# Redesigning a nanobody against an Aha1-like domain

The target was an Activator of Hsp90 ATPase homologue 1/2-like C-terminal domain-containing protein from Rheinheimera, possibly just one domain of it. The binding site lay along a helix near its C-terminus and extended onto neighbouring strands and loops.

Target sequence: MPHQTILLEVSHCFEFDAGIVFDCWLDEHRAGRWMFATPTGKLQQIDIDARVGGRYKMIEHRNGVDVLHTGEYHLIDRPQQLLFSFSTESDSPEPDLVRILITPMPFGCELTLRHQMSAQWQPHQQKIVEGWTNVLVGLSAELNRSGGANSLD

Starting nanobody: QVQLQESGGGLVQAGGSLRLSCAAAGRTVSDYDMGWFRQAPGKEREFVGTMFSGYDVAYYADSVKGRFIISRDNAKNTVYLQMNSLKPEDTAVYYCAADDGGFFPPPDEQYWGQGTQVTVSS

The two are predicted to dock like this:
């Protein structure tokens, strides 16, 4: 039998063009200021190979342990869609799937994130929604701070 | 490690307002995502809203969005739930909860208060 999965969806509106928002997901030099960090955590390593078949790796040190976030890009369709696998284990045989959909709006865009994961996580679904929402709020804060300019660092 | 105590519940008429408090001891509220949950008799506990530890921004369930406001007072180590335009379906025991903000993997532990009763009469 295939493993049962659930699909979690989060949306967030931005006052920036879809391309600007999209590019932040693939910007190795910017990602550490908004992605996969908690108030008590610190990103120690950020590697992004932004191509189909390329991999990303982000390591957050949180509460005395390293938390890995890694995966492979399956689709890069700028500025509308990004699909990547997601795991907290180096060699997961069945990683999660995360899809980013960005729809232009009159004064910005709306990003919809869809995270397909094992049904074992259903009791934690609300916390995972909160976590992704916090990540997207962090992206808004990063864009407001930088005015939407791409990182040249 | 954090101990939470809710207060401010009571009986209120529909359309009225009530402010709940969640006082923390042992650790600083700004180190945690601070959530509000509620449970009506015979129903599962449901999410109301959360105040993120990293930002001064709250996220709300659709059923309360626009009516409820979460705020944080770091000097008093307290998080508030301001409930406006209350409806009879808001009747429940309200709980605050804290976790360390990790979401994947989700945190192993959440810390819960004892709850405070809110009753909204028609």
């Amino acid at each position: 039998m295939p493993h049962q999965t659930i699909l979690l969806e989060v949306s967030h509106c931005f006052e920036f063009d879809a391309g600007i928002v999209f590019d932040c997901w693939l910007d190795e030099h910017r990602a550490g200021r908004w992605m996969f960090a908690t108030p008590t955590g610190k990103l120690q390593q950020i590697d992004i190979d932004a191509r189909v078949g390329g991999r990303y790796k982000m390591i957050e040190h949180r509460n005395g342990v390293d938390v890995l976030h890694t995966g492979e890009y399956h689709l890069i369709d700028r500025p509308q869609q990004l699909l990547f696998s997601f795991s907290t284990e180096s060699d997961s045989p069945e990683p999660d799937l995360v899809r980013i959909l960005i729809t232009p709006m009159p004064f910005g865009c709306e990003l919809t994130l869809r995270h397909q994961m094992s049904a074992q996580w259903q009791p934690h679904q609300q916390k995972i929604v909160e976590g992704w929402t916090n990540v997207l709020v962090g992206l808004s804060a990063e864009l407001n701070r930088s005015g939407g300019a791409n990182s040249l660092d | 490690q954090v101990q939470l105590q809710e207060s401010g519940g009571g009986l209120v008429q529909a359309g009225g307002s009530l402010r709940l408090s969640c006082a923390a001891a042992g650790r600083t509220v700004s180190d945690y995502d601070m959530g509000w949950f509620r449970q009506a008799p015979g129903k599962e506990r449901e999410f109301v809203g959360t105040m993120f530890s990293g930002y001064d921004v709250a996220y709300y369930a659709d059923s309360v969005k626009g009516r409820f406001i979460i705020s944080r007072d770091n000097a008093k180590n307290t998080v508030y739930l301001q409930m406006n335009s209350l409806k009879p379906e808001d009747t429940a025991v309200y709980y605050c909860a804290a976790d360390d903000g990790g979401f994947f993997p989700p945190p192993d532990e959440q810390y819960w208060g004892q709850g405070t009763q809110v009753t909204v009469s028609s």

Residues are numbered sequentially along each chain, not by an antibody scheme. Each change was made to the best design so far and compared with it. All structures and outcomes here were computed, and none was tested in the laboratory.

## Step 1: D100G

The binder's D100, in CDR3, formed a hydrogen bond with the target's N63. Replacing it with glycine was expected to hurt, so aspartate stayed. The variant had no reliable pose, perhaps because glycine removed that bond and loosened the loop.

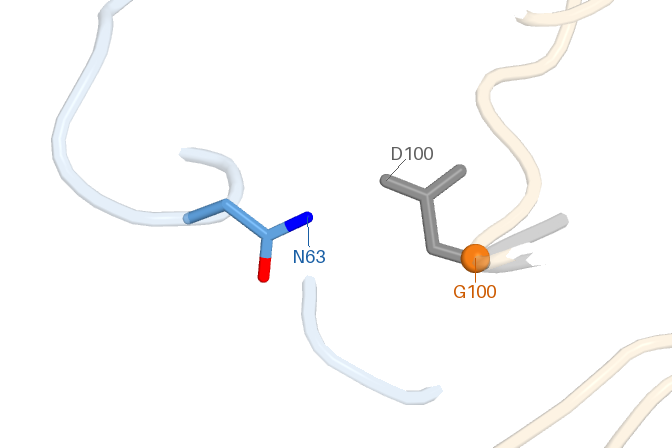
D100G near target N63, overlaid on the earlier pose, with the old side chain gray, the new one orange and target residues blue. Each close-up shows one of several predicted models, with close polar atoms joined by dashes; the discussion ignores those that don't recur across predictions.

## Step 2: P105R

Further along CDR3, P105 rested against target T88. Arginine here was expected to hurt badly and was discarded. The binder could not be placed with confidence; a long, charged side chain may have been a poor substitute for a compact ring.

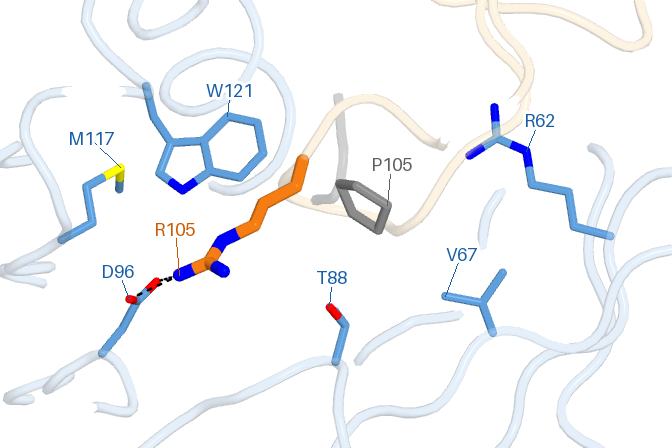
P105R with target R62, T88, D96 and W121.

## Step 3: P105V

Valine, small and nonpolar, next replaced the proline beside target T88. It too was expected to hurt greatly, and proline remained. Again no dependable pose emerged. With two such different substitutes faring alike, proline's restraint on the backbone probably mattered.

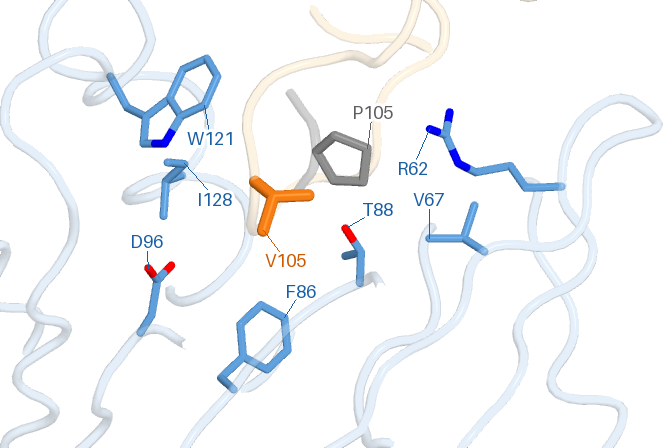
P105V with target F86, T88, W121 and I128.

## Step 4: G101K

G101 in CDR3 only grazed target T38 and K127. A lysine was expected to do severe harm and was dropped. The pose became uncertain, possibly because the loop needed glycine's flexibility or because the new charge lay near K127.

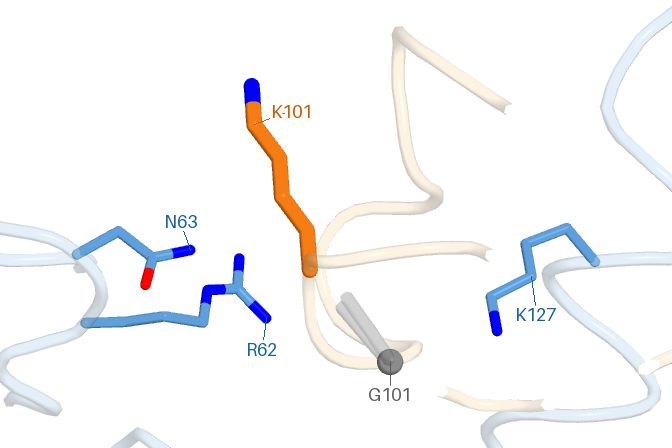
G101K overlaid on the earlier pose, with target R62, N63 and K127.

## Step 5: F52N

In CDR2, F52 lay against E130, T133 and N134 of the target helix. Asparagine was expected to hurt and was not kept. No convincing pose was found, suggesting that a small amide could not replace the nonpolar surface.

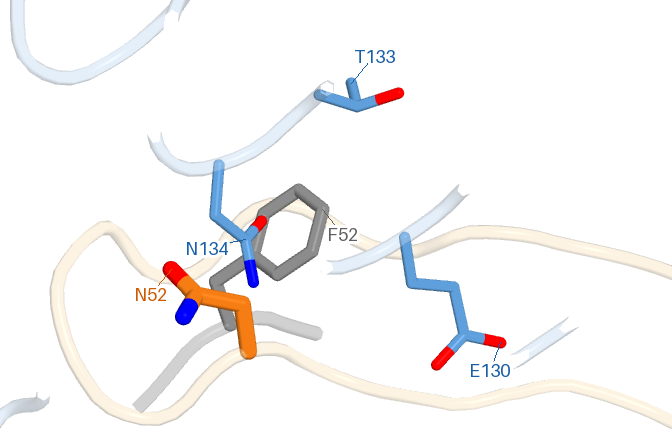
F52N with target E130, T133 and N134.

## Step 6: F52L

The same phenylalanine, on target E130, T133 and N134, was changed to leucine. This was expected to help greatly, and it became the best design so far.

The binder shifted, bringing L52 against N134 and V137. Binder D31 and D33 gained contacts with target T40 and P39, and binder Y55 formed a hydrogen bond to the backbone of target R33. Binder D33 lost its salt bridge with K127 but also escaped the like charge of E130, while binder F47 left Q126. A smaller, still hydrophobic side chain probably let the whole binder settle more favorably.

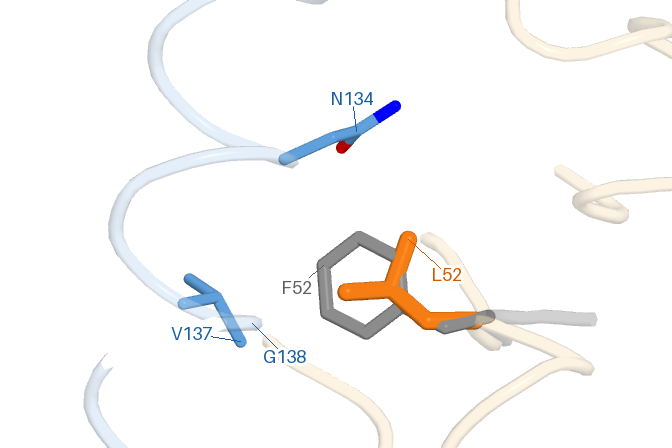
F52L with target N134, V137 and G138, the old binder overlaid on the new pose.

## Step 7: G102W

G102 in CDR3 lightly brushed target T38, R62 and K127. Tryptophan was expected to hurt, so glycine stayed. W102 packed against R62 and W132 and made a backbone hydrogen bond to R62. Binder D33 traded P39 for a hydrogen bond to N134, and binder S53 reached P39. These contacts did not explain the setback.

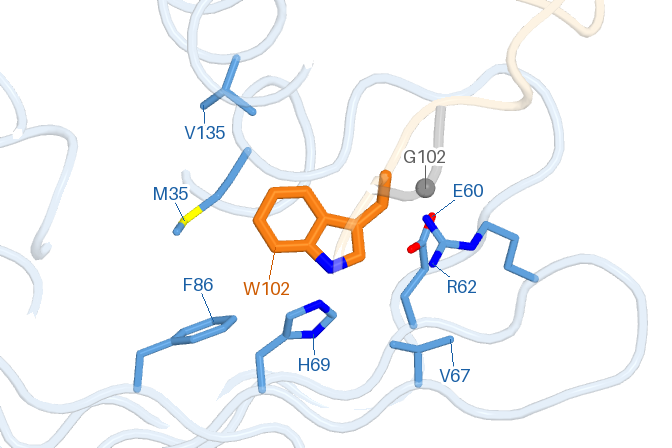
G102W with target R62, H69 and F86.

## Step 8: Y59W

Y59 in CDR2 covered target T133, N134 and V137, with a hydrogen bond to N134. Tryptophan was expected to help and was carried forward alongside L52.

W59 kept that bond and spanned E130, T133 and V137. Binder F47 and S53 gained contacts with E130 and P39 respectively, though binder P107 left K127. The broader ring probably covered more of the helix while still offering a hydrogen-bond donor.

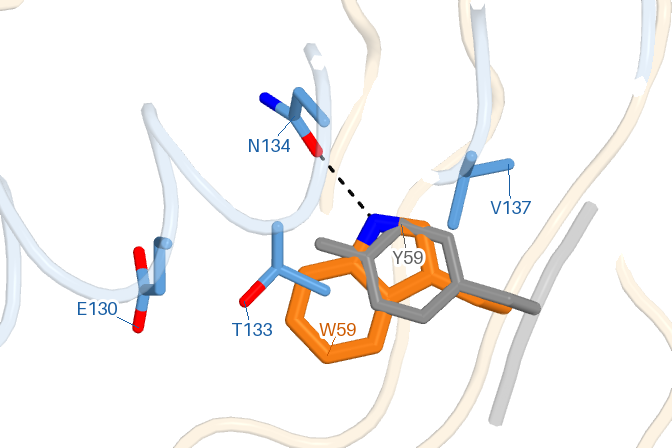
Y59W with target E130, T133, N134 and V137.

## Step 9: L52A

L52, which sat on target N134 and V137, was shortened to alanine. The change was expected to hurt, and leucine was retained. A52 scarcely reached N134. Binder V57 took up contact with V137, but among other rearrangements binder D31 left T40 and F103 left I128. Position 52 seemed to need a hydrophobic side chain of intermediate size.

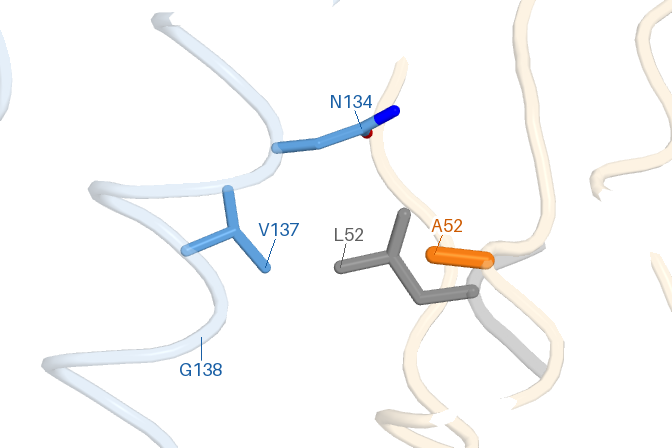
L52A with target N134, V137 and G138.

## Step 10: G102W

With W59 now present, tryptophan again replaced G102, still in faint contact with target T38, R62 and K127. It was expected to hurt and was set aside. The ring only skimmed T38, I128 and G131, and binder D31 lost T40, so the bulk apparently brought little in return.

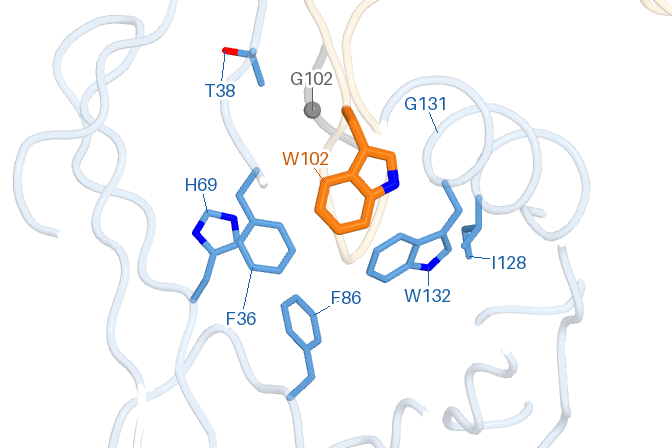
G102W with target T38, I128 and G131.

## Step 11: Y55H

Y55 in CDR2 was hydrogen-bonded to the backbone of target R33 and lay over G138 and A141. Histidine was expected to hurt severely and was rejected. The variant lacked a trustworthy pose; its shorter ring may have been unable to both reach R33 and cover the helix.

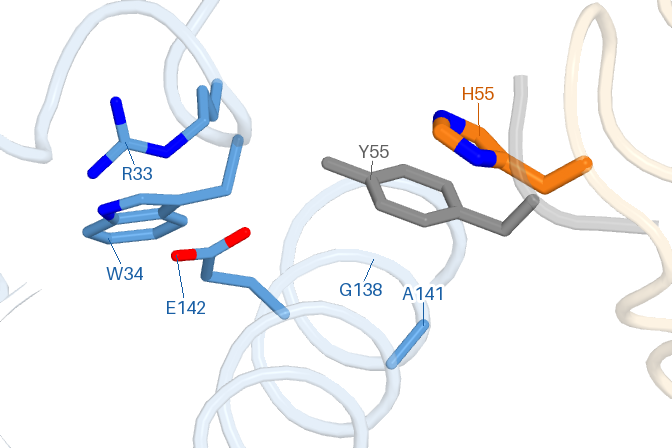
Y55H overlaid on the earlier pose, with target R33, G138 and A141.

## Step 12: Q110I

Q110, late in CDR3, made only glancing contact with target K127. Isoleucine was expected to help, and it joined L52 and W59 in the best design so far.

I110 packed against K127, and binder G102 gained a backbone hydrogen bond to the same residue. Lysine has a hydrocarbon stem beneath its charged tip, and isoleucine plausibly supported that stem and steadied it against the loop.

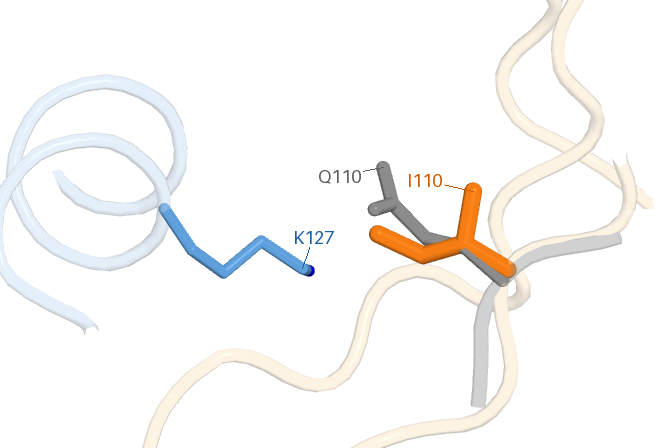
Q110I with target K127.

## Step 13: G102W

G102, now bonded through its backbone to target K127, was once more changed to tryptophan. This time the change was expected to hurt greatly, and glycine stayed. W102 lay against G131 and V135 without the K127 bond, whose loss may have added to the cost of its bulk.

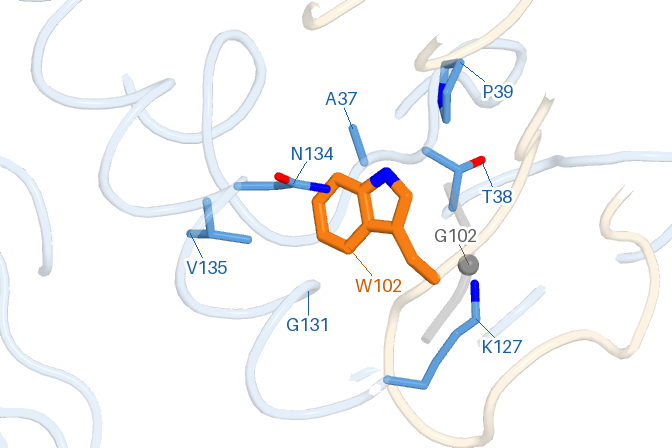
G102W with target K127, G131 and V135.

## Step 14: Y55K

Lysine replaced Y55, the ring linking the backbone of target R33 with G138 and A141. It was expected to do serious harm and was not adopted. No pose could be trusted. Like histidine, lysine lacked tyrosine's pairing of a broad ring and a distant hydroxyl, and its charge may also have been unwelcome near R33.

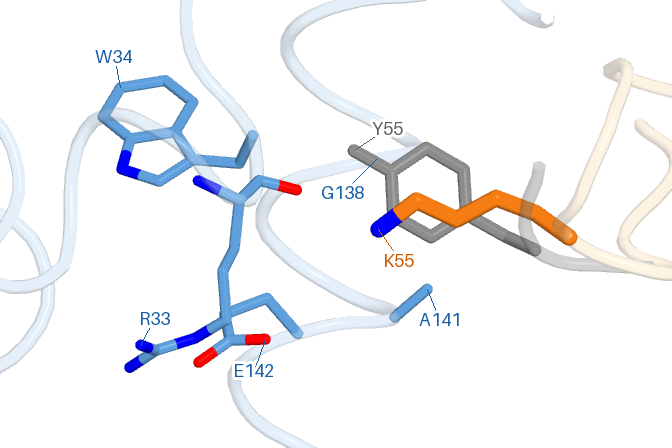
Y55K overlaid on the earlier pose, with target R33, G138 and A141.

## Step 15: F103P

F103 in CDR3 nestled among target I128, G131, W132 and V135. Proline was expected to hurt, so phenylalanine remained. P103 exchanged I128 for F36 and kept the other contacts. Despite some gains elsewhere, binder D31, D33 and G102 lost their links to T40, P39 and K127. Proline probably filled the space less well and altered the loop's shape.

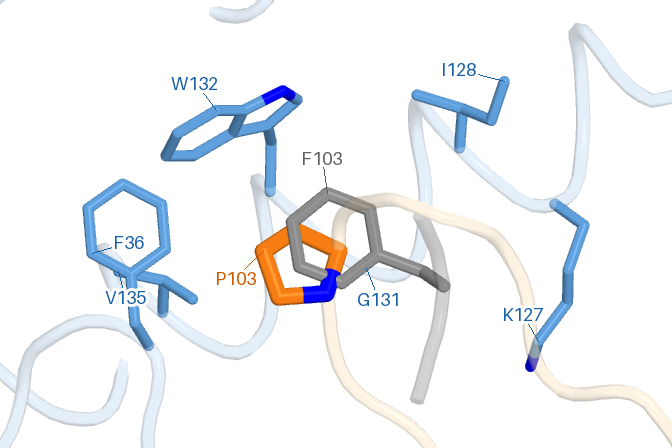
F103P with target F36, I128, G131, W132 and V135.

## Step 16: G102N

Asparagine was tried in place of G102, whose backbone was bonded to target K127. It was expected to hurt and was left out. N102 touched R62 instead of bonding to K127, while binder D33 left P39 and Y55 gained E142. Since both a modest side chain and a large one fared poorly, the loop probably depended on glycine's small size or backbone freedom.

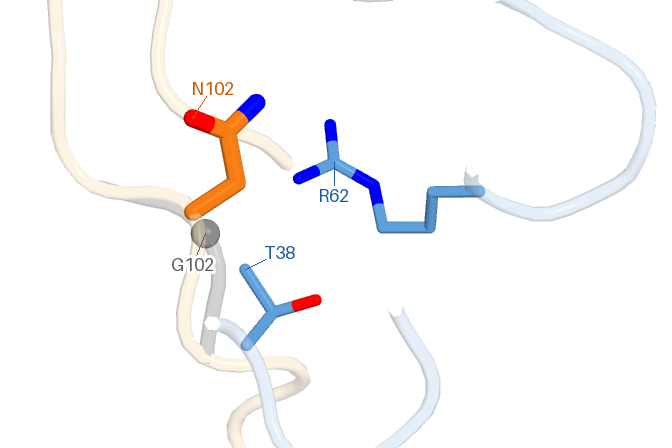
G102N with target T38 and R62.

## What this target wants from a binder

The best design overall combined F52L, Y59W and Q110I. It had a confidently modelled interface and was predicted to be far better than the starting nanobody.

Final nanobody: QVQLQESGGGLVQAGGSLRLSCAAAGRTVSDYDMGWFRQAPGKEREFVGTMLSGYDVAWYADSVKGRFIISRDNAKNTVYLQMNSLKPEDTAVYYCAADDGGFFPPPDEIYWGQGTQVTVSS

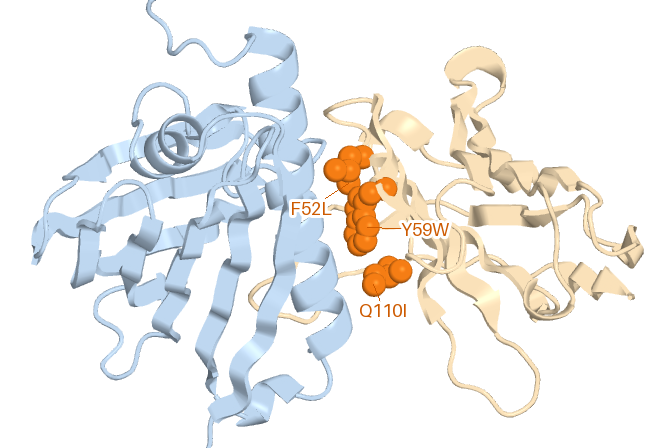
The final complex, with the target pale blue, the binder pale orange and the changed side chains as orange spheres.

Along the target helix, the predictions favored a medium hydrophobic side chain at binder position 52 against N134 and V137, and tryptophan at 59 to cover the helix and bond to N134. They favored tyrosine at 55, reaching the R33 backbone across G138 and A141.

In CDR3, they favored phenylalanine at 103 against I128 and W132, proline at 105 against T88, and aspartate at 100 for N63. Target K127 was best met by isoleucine at 110, together with the G102 backbone and a salt bridge from binder D99. Binder F104 and P106 also packed against target W121 and I128, but neither they nor D99 were varied.

The predictions argued against giving up the glycines at 101 and 102 or the proline at 105, placing small residues at 52, or swapping the aromatic rings at 55 and 103 for the substitutes tried. Extra contacts alone did not make a design better; preserving the shape of CDR3 appeared to matter more.